Side-chain changes in a nanobody against a Labrys DUF306 protein

A histidine on a helix marks the binding site modelled on this DUF306 domain-containing protein from Labrys. Beside it lie a patch of aromatic and aliphatic side chains, a polar loop and a proline-rich segment. All structures and binding outcomes described here are computational estimates, and none has been measured.

Target sequence: MRVLRSLALAALSAVTLTSCSMFGSVPPNNVPPTLPKPMDSKASRPFPMNRTFAAISYKDQQFKDDRPTILVSDSYRGTGFSACNNWSATIIPRADQRMAIGPVAISKRKCADRLMHNEQVFLFVMRTSTDWSYDGYTLTLRGPYGEMKFQPAA

Starting nanobody: QVQLQESGGGLVQAGGSLRLSCTTSGFFKPPIVISWFRQAPGEEREFVGAINERGGGTDYADSVKGRFTISRDNAKNTFYLQMNSLKTEDTAVYYCAAGLPLSLGDSRPEQYLFWGQGTQVTVSS

The predicted pose of the binder on its target:
């Protein structure tokens, strides 16, 4: 099981070995969440303050029509839409690509179950993010529960 | 760290009922979704159903709708799969899993971060 990452070029077995992973064949054991490696700060542009970004994906899942949004002001006030409600929190992105997010305040609108579910996932993952990167277009937030990618809102 | 433990599996006659339990521990902030999957010998893992533990609803695979119900005990960090009107086709190892899929009924196992070790359910004719 181990070492299926050995370079398949070993030996004259140039025969394609596609013991490919099995989609749907996820190990049943408890794999603890992996904290992301700290991003290399030399590869990141400064945090994009005062610009509204829309969430486009969480891991390999795409946000649909009601994309959550995030804007971080120069006073470190984070605000946005979370698929149903408006939210706010103190958000402090540090120059070393770490970030701290304070308690989230949220409005009390009720929406369909799908939107309430999307909101809960967005807020949980965003709230637990510890790192960020920005390549000039895509803002990425990372934490123990994976990464969320954002792009400028239209 | 985070652990999930299933219990309650066993042998039951077709048409019977069984309740599985999933006890969760080690979460500081628990993931929002608890799901059940099952795997018969030689087959891929199949989504059974999911619950948003914060009140965002439930979803079920078509093959179990109306027969299976997922619920939770808020006081005990325990989730249940109530299985009624069991069929021989329900024979499988049943797993609980925790994660944060954007769609509550996401059937892809890779969307779930934590898994139990499984409990065997055998439905005899």

Numbering is sequential along each chain and follows no antibody scheme. At the start, the binder's CDR3 hydrogen-bonds to that histidine, His117, and covers the hydrophobic patch. CDR1 meets the same helix, and framework residues reach the proline-rich segment. Each round changes the binder and is compared with the baseline, the best design so far.

Round 1 makes L102G/S103K in CDR3. Leu102 sits among target Tyr58, Gln61, Phe63 and Val121, with backbone hydrogen bonds to Gln61 and His117, while Ser103 grazes Gln61. Predicted binding is far weaker, and no reliable complex emerges. Glycine probably empties a hydrophobic pocket and loosens the loop, although the lysine may contribute.

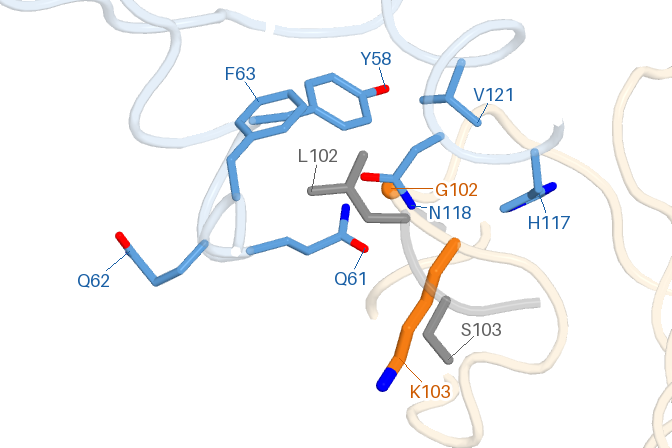
L102G/S103K on the baseline pose, with old side chains gray, new ones orange and target residues, including Tyr58, Gln61, Phe63 and Val121, blue. Only one of the repeated predictions is pictured each time, with dashes for its possible hydrogen bonds; a bond that most other predictions lack is treated as absent in the text.

Round 2 tests N52Q in CDR2, where Asn52 lightly contacts target His117. The variant comes out far behind in the prediction and cannot be placed with confidence. The amide is retained, so its longer reach may be the difficulty.

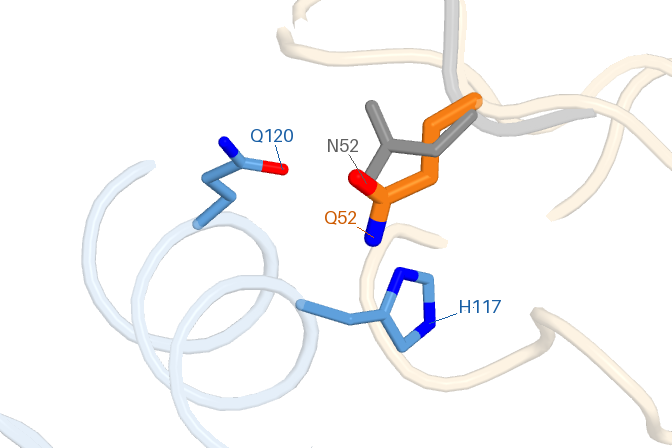
N52Q on the baseline pose, near target His117 and Gln120.

Round 3 combines S103H/L104Q, at CDR3 residues that skim target Gln61 and His117, respectively. The calculation strongly disfavors the pair and leaves its position uncertain. Added bulk at 103 cannot be separated here from the loss of a hydrophobic side chain at 104.

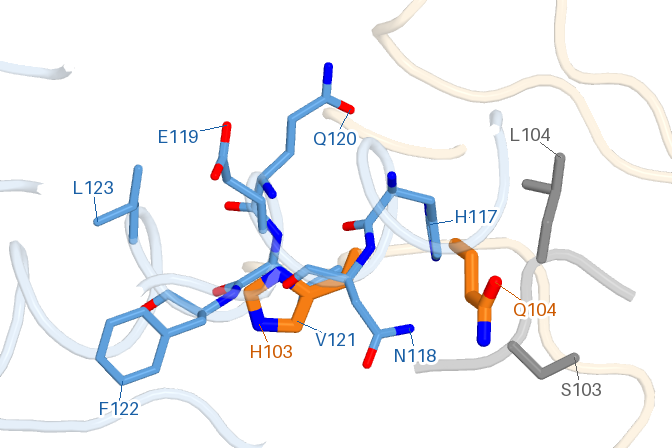
S103H/L104Q on the baseline pose, beside target residues His117 through Leu123.

Round 4 introduces L102Y/P109W, replacing the pocket leucine and a CDR3 proline with no consistent target contact. Predicted affinity decreases sharply, with no dependable pose. Tyrosine may be too large for the pocket, or losing the proline may reshape the loop.

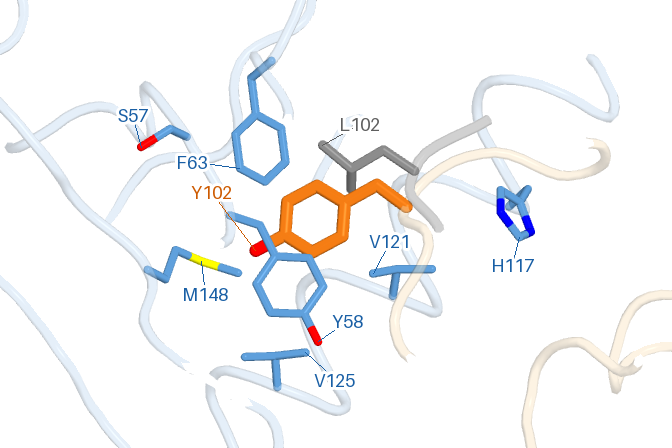
L102Y on the baseline pose, among target Tyr58, Phe63, His117 and Val121.

In round 5, P30F/L102N changes the same leucine along with CDR1 Pro30, which has no lasting partner on the target. The predicted effect is strongly negative, and the binding mode is unresolved. Asparagine is close to leucine in size, but its amide would plausibly be costly to bury. The phenylalanine's share is unknown.

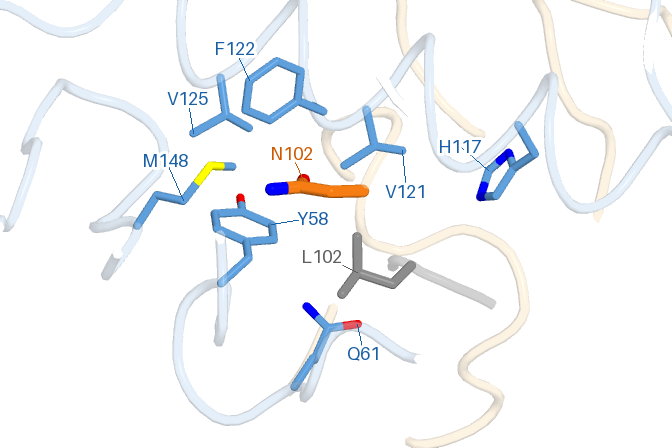
L102N on the baseline pose, among target Tyr58, Gln61, His117 and Val121.

Round 6 applies N52S/D106Q to two marginal contacts, Asn52 with target His117 and CDR3 Asp106 with target Gln61. Predicted binding is much weaker. Without a trustworthy structure, the loss cannot be assigned to either the shorter side chain or the missing charge.

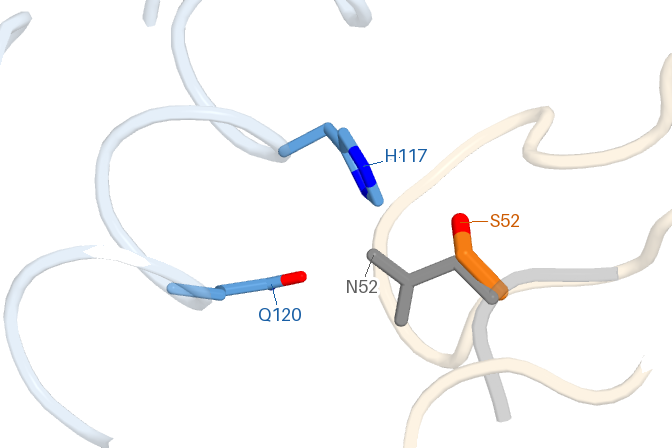
N52S on the baseline pose, near target His117 and Gln120.

Round 7 makes P30G alone, at the CDR1 proline that lacks a steady contact. The variant comes out far ahead in the prediction and becomes the baseline. Gly30 only brushes target Phe124, but the pose shifts, bringing binder Phe28 against target Phe124 and Tyr145, and binder Pro31 against target Gln120. Binder Ile32, Arg45 and Phe114 lose their packing on target Phe124, Pro28 and Pro33, respectively. A more flexible backbone probably lets neighboring CDR1 residues settle onto the aromatic patch.

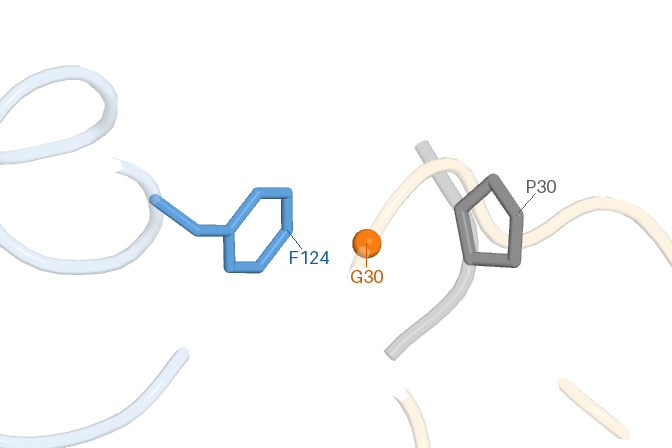
P30G beside target Phe124.

Round 8 tests F28W/L100I, at CDR1 and CDR3 residues that both rest on target Phe124 and Tyr145. Predicted affinity increases, and both changes are carried forward. Ile100 keeps those partners and adds target Val121, whereas Trp28 holds no steady contact. In the shifted pose, binder Pro31 leaves the helix, Ile32 meets target Gln120 and Val121, and binder Gln1 reaches target Pro32. A beta-branched residue may fit the patch better, but neither change is isolated.

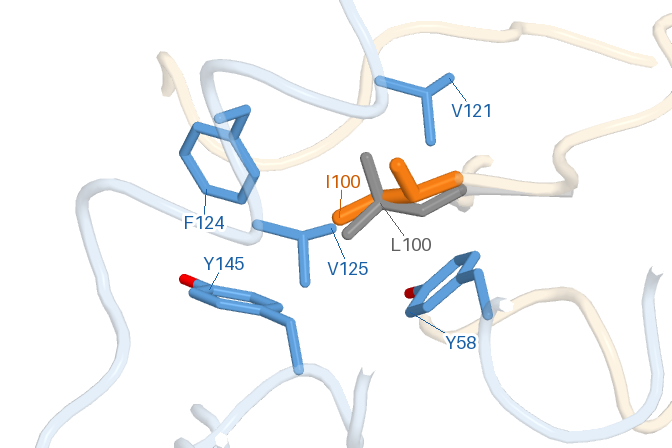
L100I, with the earlier binder laid onto the new pose, near target Val121, Phe124 and Tyr145.

Round 9 shortens that isoleucine, which touches target Val121, Phe124 and Tyr145, with I100V. Predicted binding is about the same, so the baseline stands. Valine keeps all three partners and gains a backbone hydrogen bond to target Tyr58. The pose moves, and among other additions binder Asp106 hydrogen-bonds to target Gln61. The extra carbon appears dispensable, and the new contacts bring no evident benefit.

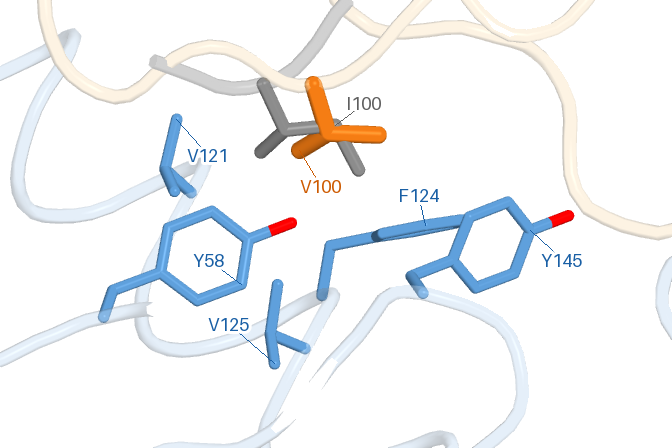
I100V among target Tyr58, Val121, Phe124 and Tyr145.

Round 10 makes L102G/L104P. Leu102 now lies against target Gln61, Phe63, Asn118 and Val121, and Leu104 against His117. The pair is heavily disfavored by the calculation, which finds no convincing complex. Removing both leucines probably strips away packing around the histidine, and proline may also distort the backbone.

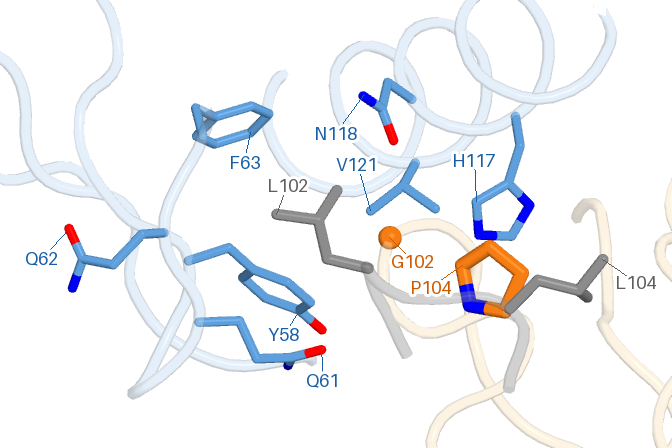
L102G/L104P on the baseline pose, near target Gln61, Phe63, His117 and Val121.

Round 11 introduces I32D/R108H. Ile32 contacts target Gln120 and Val121, and CDR3 Arg108 forms a salt bridge with target Asp60. The predicted effect is large and negative, with no secure placement. A carboxylate against a partly hydrophobic helix face and the loss of a full positive charge are both plausible causes.

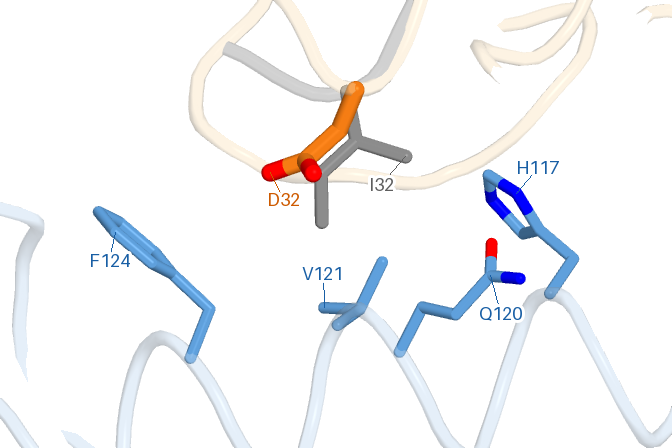
I32D on the baseline pose, facing target Gln120, Val121 and Phe124.

In round 12, K29T/F114Y alters a CDR1 lysine that grazes target Phe124 and a CDR3 phenylalanine resting on target Asn30. Predicted affinity is essentially unchanged, and neither change is kept. Thr29 has no stable contact, Tyr114 stays on Asn30, and a shift takes binder Gln1 off target Pro32. The lysine seems to contribute little, and either ring appears to serve at 114.

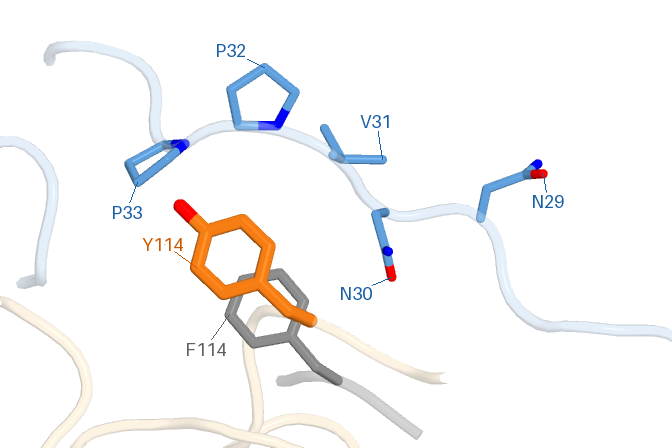
F114Y beside target residues Asn29 through Pro33.

Round 13 changes only the arginine paired with target Asp60, through R108N. This variant comes out behind in the prediction. The short, neutral asparagine scarcely reaches Asp60, and new packing between binder Gln111 and target Gln61 does not compensate. The salt bridge therefore appears useful.

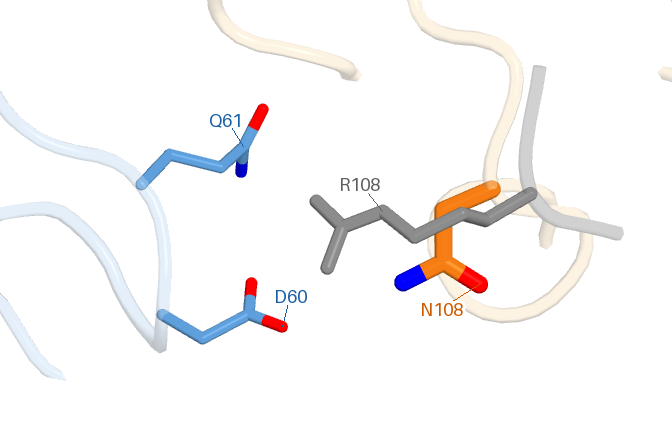
R108N near target Asp60 and Gln61.

Round 14 combines N52S/I100V. In this baseline, Asn52 hydrogen-bonds to target His117 and Gln120, and Ile100 touches target Val121, Phe124 and Tyr145. The calculation favors the pair, which becomes the baseline. Ser52 keeps both hydrogen bonds and also presses against His117, while Val100 retains Val121 and Phe124. As the pose shifts, the backbone of binder Arg54 bonds to Gln120, and binder Asp106 replaces Gln111 in bonding to target Gln61. Binder Ile32 leaves Gln120 and Val121. Since I100V alone is neutral, serine probably supplies the gain, alone or with valine, by letting CDR2 approach the helix. The loss in round 6 may thus reflect D106Q or the different background.

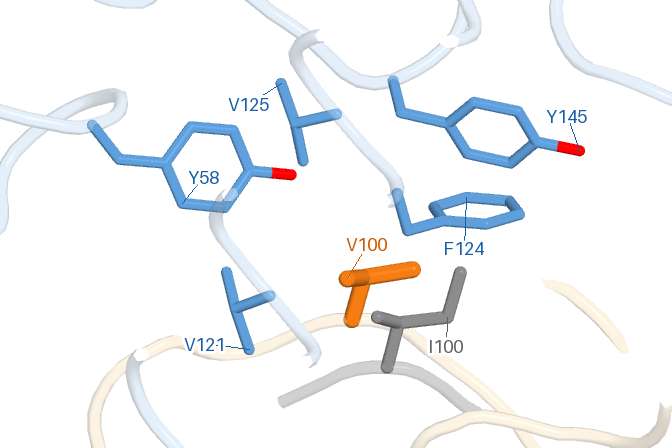
I100V near target Tyr58, Val121, Phe124 and Tyr145.

Round 15 tests S103H, where the serine's backbone hydrogen-bonds to target Gln61. The predicted effect is neutral, and serine stays. Histidine preserves that bond and adds side-chain bonding and packing with Gln61. Binder Ile32 regains target Gln120, but Ser52 loses its bond there, so gains and losses may cancel. This tolerance points toward L104Q as the problem in round 3, although the baselines differ.

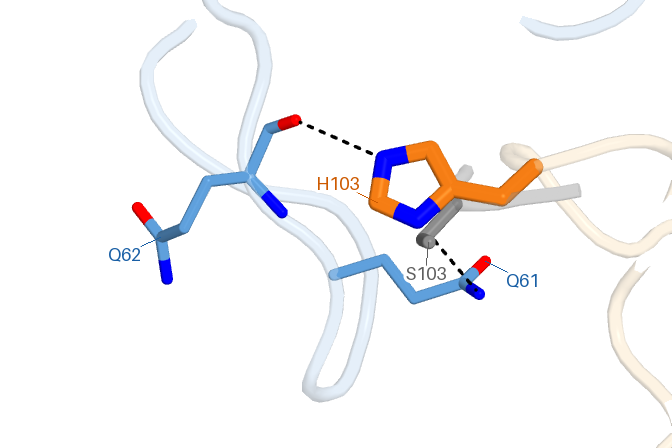
S103H beside target Gln61 and Gln62.

Round 16 makes P109V at a CDR3 position without a regular target partner. The variant comes out about level in the prediction and is not retained. The pose shifts, but valine likewise finds no steady contact, suggesting that this loop does not require the proline.

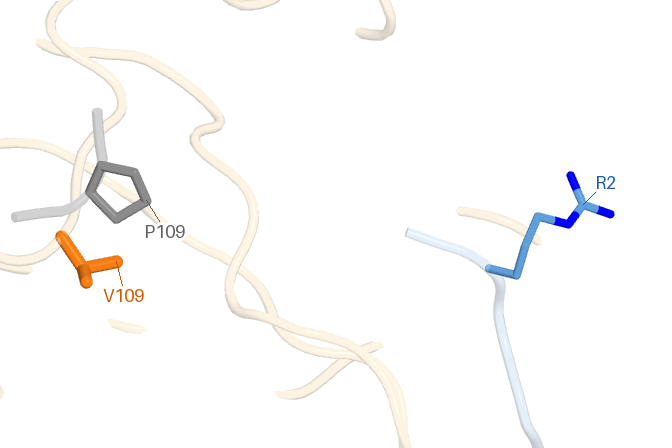
P109V with target Arg2.

Round 17 introduces L102S/Y112D. Leu102 fills the space among target Tyr58, Gln61, Phe63, Asn118 and Val121, while CDR3 Tyr112 makes no persistent contact. Predicted binding is far weaker, and the baseline is unchanged. The nanobody adopts a different pose, with Ser102 against target Arg94 and Asp112 forming a salt bridge to Arg94 and touching target Ala100. Losing the hydrophobic anchor probably releases the original site, though the aspartate may share responsibility.

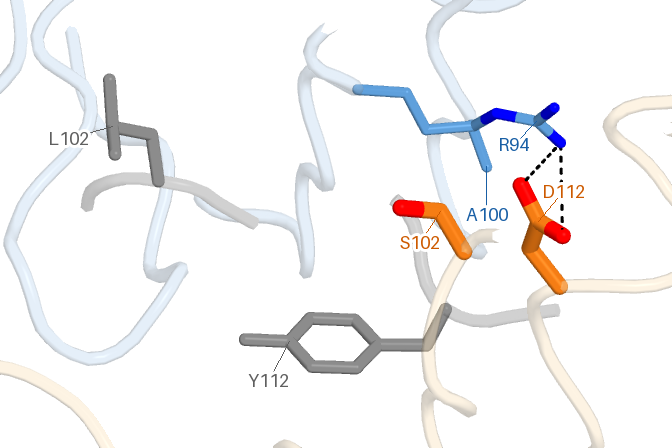
L102S/Y112D, with the earlier binder laid onto the new pose, near target Arg94 and Ala100.

The best design overall is that of round 14. It differs from the start by F28W/P30G/N52S/L100V, comes out far ahead of it in the prediction and has a confidently modelled interface.

Final nanobody: QVQLQESGGGLVQAGGSLRLSCTTSGFWKGPIVISWFRQAPGEEREFVGAISERGGGTDYADSVKGRFTISRDNAKNTFYLQMNSLKTEDTAVYYCAAGVPLSLGDSRPEQYLFWGQGTQVTVSS

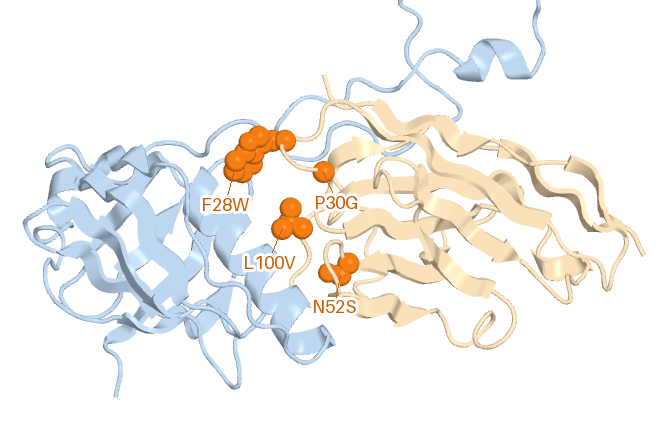
The final complex, with the target pale blue, the binder pale orange and side chains that differ from the start as orange spheres.

The predictions favor a binder whose CDR3 carries the interface. Leucine at 102 fills the pocket around target Tyr58, Phe63 and Val121, while the surrounding backbone bonds to target Gln61 and His117. Valine or isoleucine at 100 covers target Val121 and Phe124, and leucine at 104 rests on His117. Along the polar loop, binder Arg108 pairs with target Asp60, Asp106 with Gln61, and Gln111 with Lys59. Farther out, binder Leu113 covers target Tyr145, and aromatic residues at 114 and 115 lie along the proline-rich segment.

Beside the target helix, the calculation favors flexible glycine at binder position 30 and, in the final background, small polar serine at 52, with binder Trp28 and Ile32 contacting target Arg127 and Phe124. Binder positions 29, 103, 109 and 114 tolerate some variation. The predictions argue against glutamine at 52 and against losing the charge at 108. They also disfavor every variant with glycine, a polar residue or tyrosine at 102, glutamine or proline at 104, or aspartate at 32, although each of these is seen only alongside a second change.